Client: The target is a TlpA family protein disulfide reductase from Flavobacteriaceae, and the binder is a nanobody.

Target sequence: MSGKKINSESLKGKPTIINFWFSNCAPCIEEMPLLNEIKSEFGNEVNFISMTFQNQNEVNEFLRAHDFDFTHIVDSKDYIRTFGTFGYPKTLILDKDLVIVEIEKMIPKDTENEEKNKAEFKAQLSEKLNELKKR

Starting design: QVQLVESGGGLVQAGGSLRLSCAASGITISTLYLAWYRQDPGKQRALVARINPGGGTDYDDSVKGRFTISRDNAKNTVHLQMNSLKPEDTAVYYCNAISAILLESYWGQGTQVTVSS

The predicted pose of the binder on its target:
């Protein structure tokens, strides 16, 4: 479902996660398995959106080599710029009214605690999504 | 206007070496994410090697130990040293550059590498 235009009204009523990425971003790729696990946990109770400035062909090439089961919005340079300048990856969590309630940066890189940092990232994100879906 | 121009392809016998070069103009490569891709007939492009602005590299398993990606920021070029070439390495090779600052992805026109047995 890459490249589908997302109507903002259809996102209301559920929490939304938006992940900003690009194909040569190693920390983006590293967190994708965790993001897929979170999507599997919540199913259709949360909207799972990715955004990239890259075009559809580049995203299709990436997805043949990597599993990233979000709704992918491509060619989004102008829209991404409205959020300012930031480092990648960046993850936004929105409430049911599409208000941004949390912003996550990349998983902390600490070679001795890598698996712990990944587990904490997943747990914190899942806890936040559970809180938002109960509102 | 940004251009990437590959060179250094050609015909070589198995076991031989080639050095691919990609010259960038209209943009300085120092902050760019650089990569080499290959394309087999009828297939989509596949990553061969990449190098980030800080110099970290990553390679497809099939080329590890044989290919080396490097960047020369002073000459504004990226290179792929291809050693111990095999017939399976035959493909069109493309240079790719991504700016996470400009939010742009750039591609060269490709260079043919042909490895004969």
């Amino acid at each position: 479902m890459s490249g589908k235009k997302i109507n903002s009204e259809s996102l209301k009523g559920k929490p939304t996660i938006i992940n900003f990425w690009f194909s040569n971003c190693a920390p983006c790729i590293e967190e994708m398995p965790l993001l897929n696990e979170i999507k599997s946990e919540f199913g259709n109770e949360v909207n799972f959106i990715s955004m990239t400035f890259q075009n559809q062909n580049e995203v299709n090439e990436f997805l043949r080599a990597h599993d990233f089961d979000f709704t992918h919005i491509v060619d989004s340079k102008d829209y991404i710029r409205t959020f300012g300048t930031f480092g990648y990856p960046k993850t936004l969590i929105l409430d049911k009214d599409l208000v941004i309630v949390e912003i996550e940066k990349m998983i902390p890189k600490d070679t001795e605690n890598e698996e712990k940092n990944k587990a904490e990232f997943k747990a914190q994100l899942s806890e936040k999504l559970n809180e938002l879906k109960k509102r | 206007q940004v251009q990437l121009v590959e060179s250094g392809g050609g015909l070589v016998q198995a076991g031989g070496s080639l050095r691919l070069s990609c010259a960038a103009s209209g943009i300085t490569i120092s902050t760019l994410y650089l990569a080499w891709y290959r394309q087999d007939p009828g297939k989509q492009r596949a990553l061969v090697a990449r190098i980030n602005p800080g110099g970290g590299t990553d390679y497809d398993d099939s080329v590890k130990g044989r290919f080396t990606i490097s960047r020369d920021n002073a000459k504004n070029t990226v290179h792929l040293q291809m050693n111990s070439l095999k017939p399976e390495d035959t493909a069109v090779y493309y240079c790719n550059a991504i700016s996470a600052i400009l939010l742009e992805s750039y591609w060269g026109q490709g260079t043919q590498v042909t490895v004969s047995s």

How does the nanobody sit?

Consultant: Every structure and outcome here is computed, and none is measured. Numbering runs sequentially along each chain, without an antibody scheme.

CDR3 supplies much of the interface. Its Ile98, Ala100 and Leu103 cover a largely aromatic target patch that includes Phe22, Phe53 and Tyr88, while its Glu104 pairs with target Lys77. From CDR1, Tyr33 rests on target Phe22 and Asn24. The framework takes part too: Tyr37 hydrogen bonds to target Asn24, and Gln44, Arg45 and Trp107 meet the target helix carrying Glu58, Glu61 and Arg64.

Client: What does Y33V do, replacing the tyrosine that lies on target Phe22 and Asn24?

Consultant: It is predicted to be very harmful, and the variant has no reliable docked position. Valine is probably too short to cover the surface that the ring does.

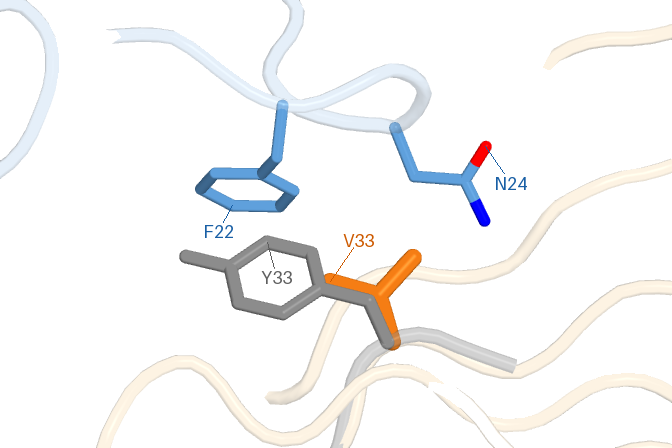
Y33V overlaid on the earlier pose near target Phe22 and Asn24, with the old side chain gray, the new one orange and target residues blue. The close-ups each come from a single predicted structure, whose polar contacts are dashed; some don't hold up in repeat predictions, and the text doesn't count them.

Client: And T31D? That CDR1 threonine has no lasting contact with the target.

Consultant: Predicted binding is stronger, making this the best design so far. The aspartate has no stable contact either, so any effect is probably indirect, perhaps through loop shape or overall charge.

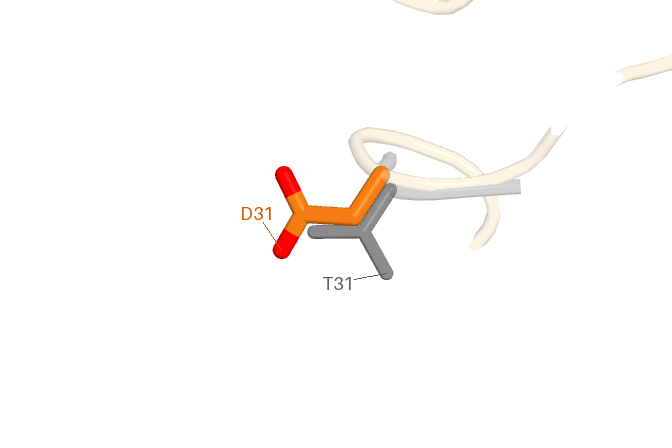
T31D, with no target residue near enough to draw.

Client: Building on that, what about T28S/S30R/N52D? These CDR1 and CDR2 positions also lack steady target contacts.

Consultant: The set is predicted to be helpful and joins T31D in the best design so far. None of the new residues engages the target consistently, so contacts don't explain the gain, and no single mutation can take the credit.

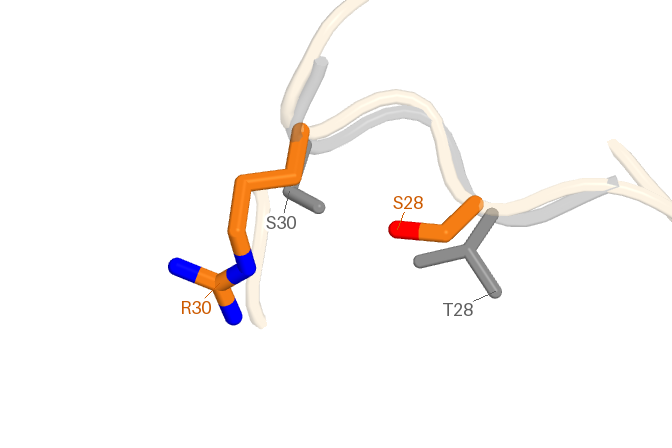
T28S and S30R, with no target residue within drawing range.

Client: In CDR3, Ile98 packs against target Phe22, Asn24 and Phe53, Ser99 grazes target Phe53, and Ser105 hydrogen bonds to target Glu58. How does I98F/S99I/S105N fare?

Consultant: Predicted binding is much weaker, with no trustworthy arrangement of the complex. All three side chains grow, which could crowd the interface, but their effects can't be separated.

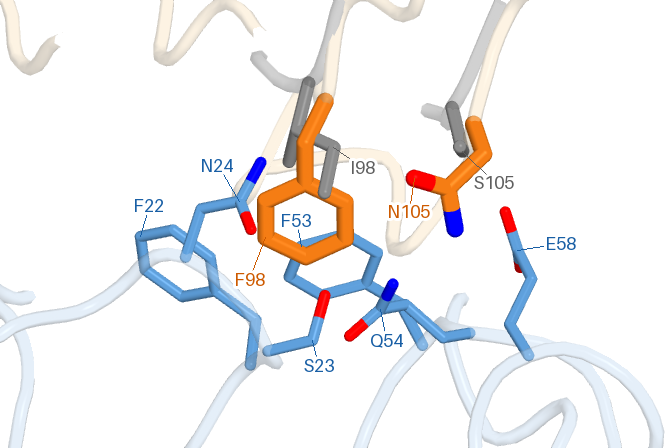
I98F and S105N overlaid on the earlier pose, near target Phe22, Asn24, Phe53 and Glu58.

Client: Y33V/I98T/E104D uses smaller residues. It alters the two that share target Phe22 and Asn24, plus the glutamate paired with target Lys77.

Consultant: That is predicted to be severely damaging, and the binder's placement becomes uncertain. Y33V was already costly in the starting design and may be enough to explain it. A more polar residue at 98 and a shorter acid at 104 could add to the loss.

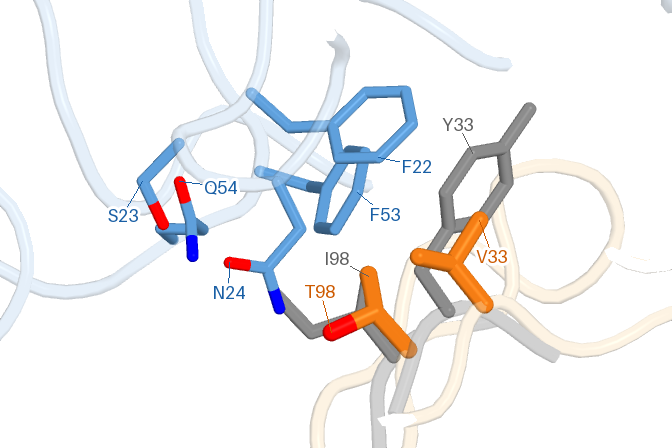
I98T and Y33V beside target Phe22, Asn24 and Phe53.

Client: What of L34I/I98Y/S99N? Leu34 in CDR1 has no steady contact, Ile98 sits on the target's phenylalanines, and Ser99 only brushes target Phe53.

Consultant: It too is predicted to be very harmful, leaving no dependable pose. An aromatic ring may fit poorly at 98, although both variants with one there also change Ser99, so that remains a guess.

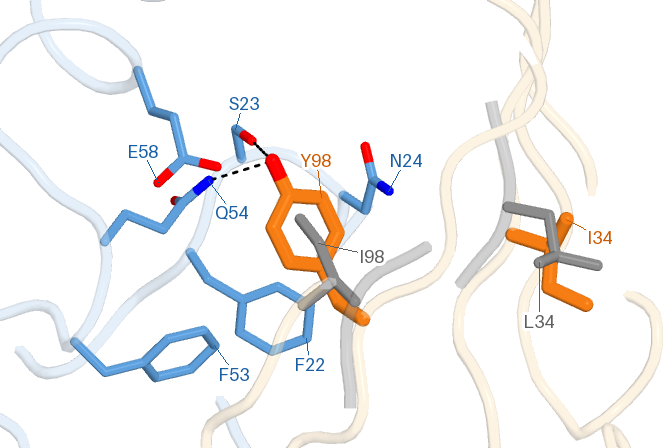
I98Y and L34I, with target Phe22, Asn24, Phe53 and Glu58 among the residues drawn.

Client: A100E puts a charge where the CDR3 alanine touches target Phe22 and Tyr88. What happens?

Consultant: It is predicted to be tolerated, with about the same result, and is not carried forward. Glutamate touches the same target rings. Its methylene groups may do the packing while the carboxylate stays in water.

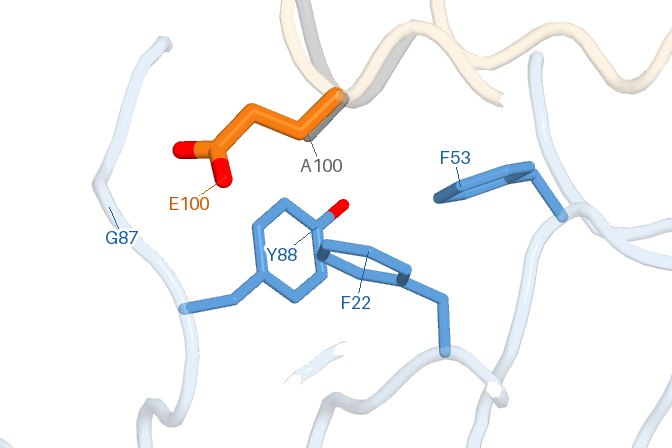
A100E near target Phe22, Phe53, Gly87 and Tyr88.

Client: E104Q keeps the size of the residue that forms the salt bridge with target Lys77. How does it compare?

Consultant: Predicted binding is far weaker. Glutamine still reaches that lysine, but through a hydrogen bond with no charge pairing. Since this is the only mutation, it suggests that the negative charge itself matters.

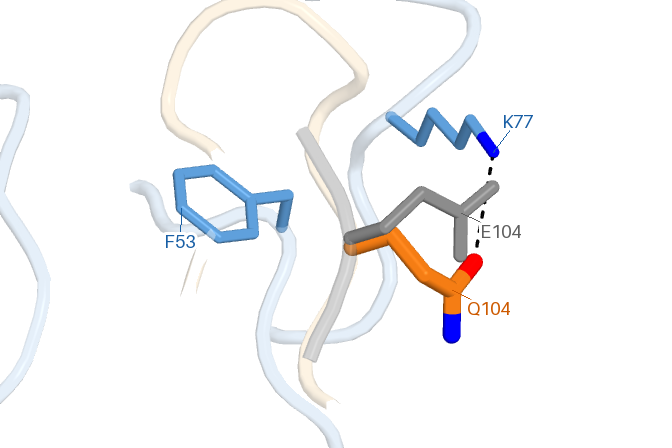
E104Q beside target Lys77 and Phe53.

Client: What about I101E, at a CDR3 isoleucine with no regular target partner?

Consultant: This one is predicted to be advantageous and is added to the best design so far. The glutamate has no partner either, but elsewhere the backbone of binder Leu34 gains a hydrogen bond to target Asn24, while binder Ile98 loses touch with that asparagine. A water-friendly residue may suit this spot and let the binder settle a little differently.

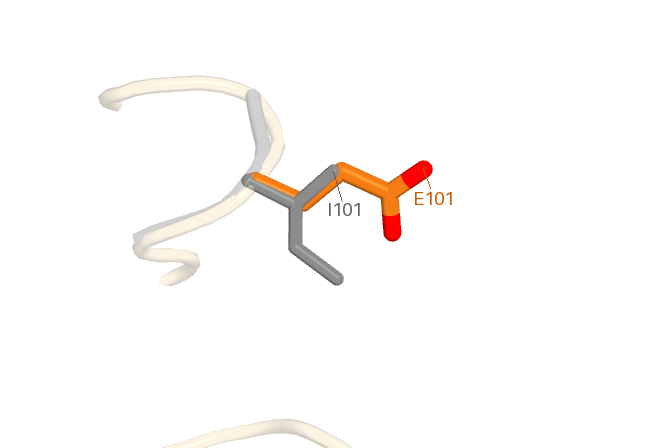
I101E, with no target residue close enough to show.

Client: Take A100W/L103Q/E104V. Ala100 touches target Phe22 and Tyr88, Leu103 nestles among target Phe53, Lys77, Ile80 and Tyr88, and Glu104 has its salt bridge.

Consultant: Together they are predicted to be highly damaging. Tryptophan adds contact with target Gly87. Glutamine hydrogen bonds to target Tyr88 and the backbone of Lys77, but leaves target Ile80. Valine merely skims target Phe53, and the binder's Leu34 bond disappears. The new contacts seem not to repay the lost salt bridge and hydrophobic packing, though the blame can't be divided.

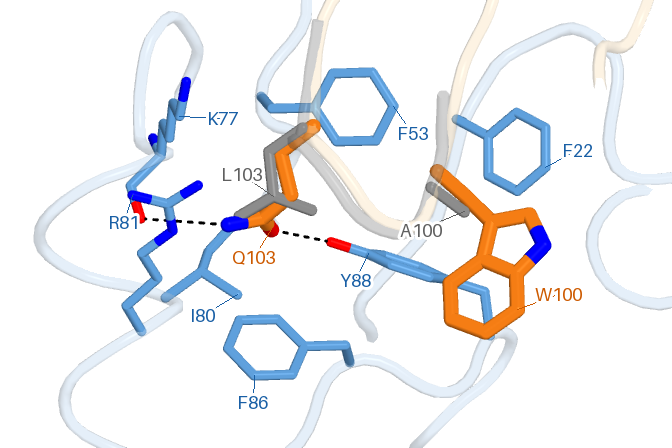
L103Q and A100W amid target Phe22, Phe53, Lys77, Ile80 and Tyr88.

Client: And L103I alone, swapping the leucine among target Phe53, Lys77, Ile80 and Tyr88 for its isomer?

Consultant: Even so, predicted binding is much weaker. Isoleucine keeps target Phe53 and Lys77 and picks up Arg81, but loses Ile80 and Tyr88. Target Asn24 also changes partners, trading binder Leu34 and Arg50 for Asn96 and Ile98. Branching closer to the backbone probably fits this pocket less well, so being hydrophobic is not enough.

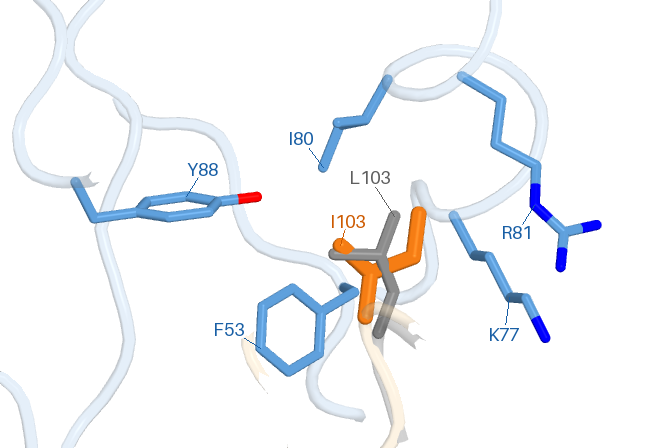
L103I with target Phe53, Lys77, Ile80, Arg81 and Tyr88.

Client: Y33T/R50F/L103R changes that pocket leucine, the tyrosine on target Phe22 and Asn24, and the CDR2 arginine that now leans on target Asn24. What is the outcome?

Consultant: It is predicted to be very harmful, and no convincing complex emerges. Threonine lacks the ring at 33, and arginine at 103 would bring positive charge near target Lys77 and Arg81. Either is plausible as a cause, as is the change at 50.

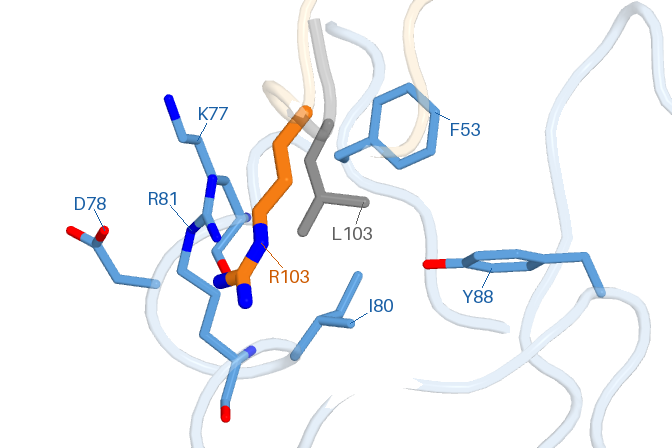
L103R overlaid on the earlier pose, near target Phe53, Lys77, Ile80, Arg81 and Tyr88.

Client: What does R50A do by itself, trimming the arginine that rests on target Asn24?

Consultant: Predicted binding becomes far weaker. Alanine makes no lasting contact, the binder's Leu34 bond goes, and its Leu103 slips off target Tyr88. Binder Tyr37 gains a hydrogen bond to target Ser23, and binder Asn96 and Ile98 meet target Asn24, without making up the loss. The long arginine may help set the position of the whole interface.

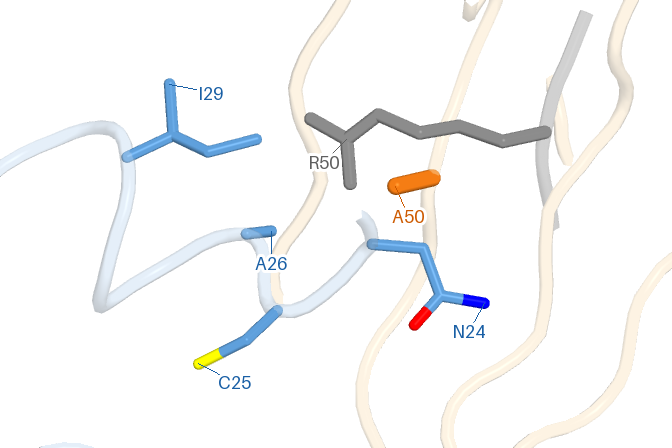
R50A near target Asn24, Cys25, Ala26 and Ile29.

Client: How about A35L, enlarging a CDR1 alanine that only just reaches target Asn24?

Consultant: That is predicted to be strongly damaging. Leucine does pack against the asparagine, but the binder's Leu34 bond is lost, as is the contact between its Gln44 and target Glu61. The added bulk probably nudges the partners out of alignment.

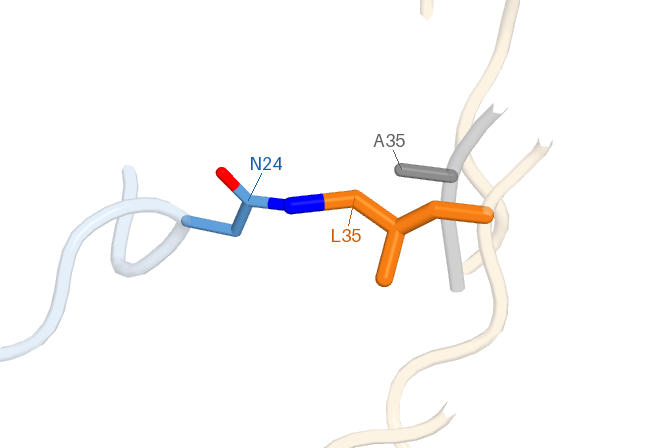
A35L next to target Asn24.

Client: Consider Y33Q/I98L/S99Y. Tyr33 lies on target Phe22 and Asn24, Ile98 on target Phe22 and Phe53, and Ser99 at the edge of that second ring.

Consultant: Predicted binding is much weaker, and the binder can't be placed with confidence. Losing the tyrosine at 33 is a likely contributor, so this says little about leucine at 98 or tyrosine at 99 alone.

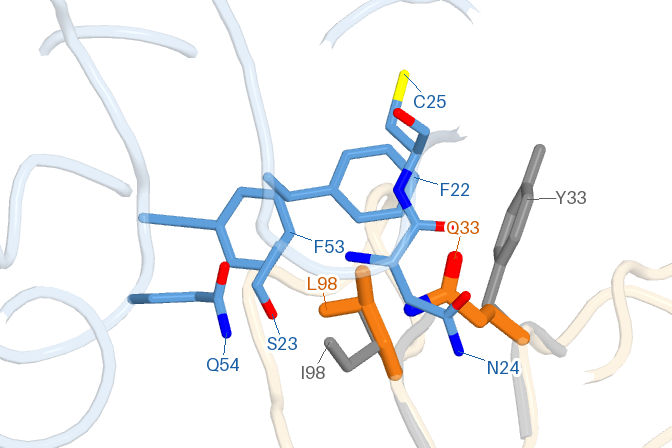
I98L and Y33Q overlaid on the earlier pose, near target Phe22, Asn24 and Phe53.

Client: And Y33E/R50Y/L103Y, replacing the tyrosine and arginine that flank target Asn24 along with the pocket leucine?

Consultant: The combination is predicted to be severely harmful, with no credible binding geometry. Each position has proved sensitive to a single mutation. Glutamate may be a poor substitute for a ring against target Phe22, and tyrosine may be too large for the pocket.

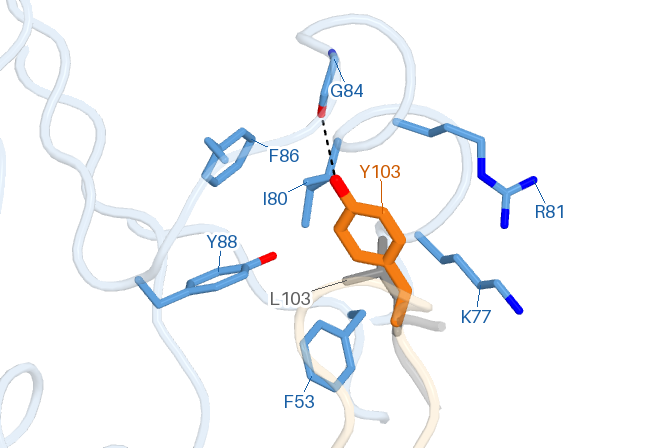
L103Y among target Phe53, Lys77, Ile80, Arg81 and Tyr88.

Client: What about Y33F/L34I/A35D? Tyr33 covers target Phe22 and Asn24, the Leu34 backbone bonds to that asparagine, and Ala35 lightly touches it.

Consultant: It is predicted to be very damaging, and the pose is unresolved. Phenylalanine keeps the ring, but aspartate puts a charge in an apparently tight spot, and isoleucine could disturb the backbone at 34. Whether the tyrosine's hydroxyl matters remains open.

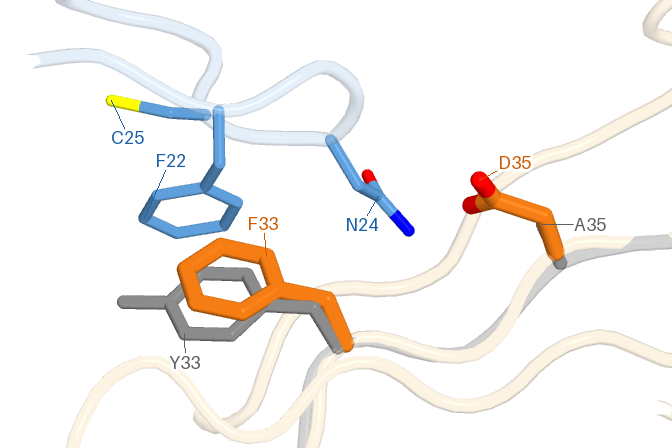
Y33F and A35D overlaid on the earlier pose, beside target Phe22, Asn24 and Cys25.

Client: Which design comes out best overall?

Consultant: The one carrying T28S/S30R/T31D/N52D/I101E. Its predicted binding is far stronger than the starting design's, and its interface is modelled with confidence.

Final design: QVQLVESGGGLVQAGGSLRLSCAASGISIRDLYLAWYRQDPGKQRALVARIDPGGGTDYDDSVKGRFTISRDNAKNTVHLQMNSLKPEDTAVYYCNAISAELLESYWGQGTQVTVSS

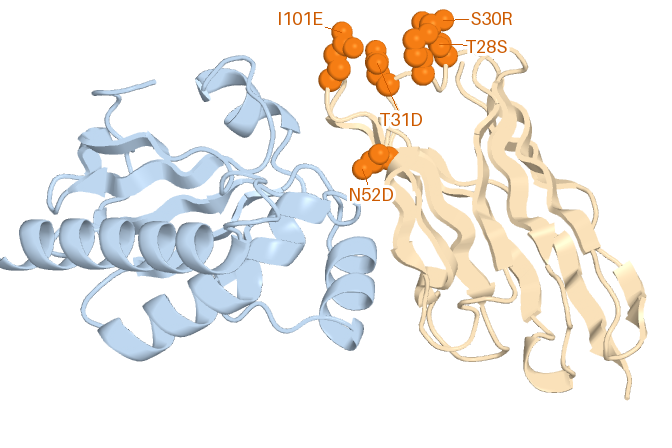
The final complex, with the target pale blue, the binder pale orange and side chains that differ from the start as orange spheres.

Client: So what does this target want from a binder?

Consultant: The predictions favor keeping the central contacts. Binder Tyr33 and Ile98 lay hydrophobic surface against target Phe22, with Ile98 also reaching Phe53, though position 98 is never varied alone. Position 103 favors leucine's shape among target Phe53, Lys77, Ile80 and Tyr88, and 104 favors a negatively charged glutamate facing target Lys77. Around target Asn24, the preference is for a long arginine at 50, a small alanine at 35 and a backbone hydrogen bond from 34. Position 100 accepts alanine or glutamate.

Other contacts persist, with their individual worth untested. The binder's Leu102 backbone bonds to target Arg81, its Ser105 and Trp107 bond to target Glu58, and its Gln44 and Arg45 engage target Arg64 and Glu61.

The predicted gains all come from polar or charged residues at loop positions with no steady target contact, such as Asp31 and Glu101. The predictions argue against shrinking 33 or 50, enlarging 35, reshaping 103 or neutralizing 104, even where the change brings a new contact.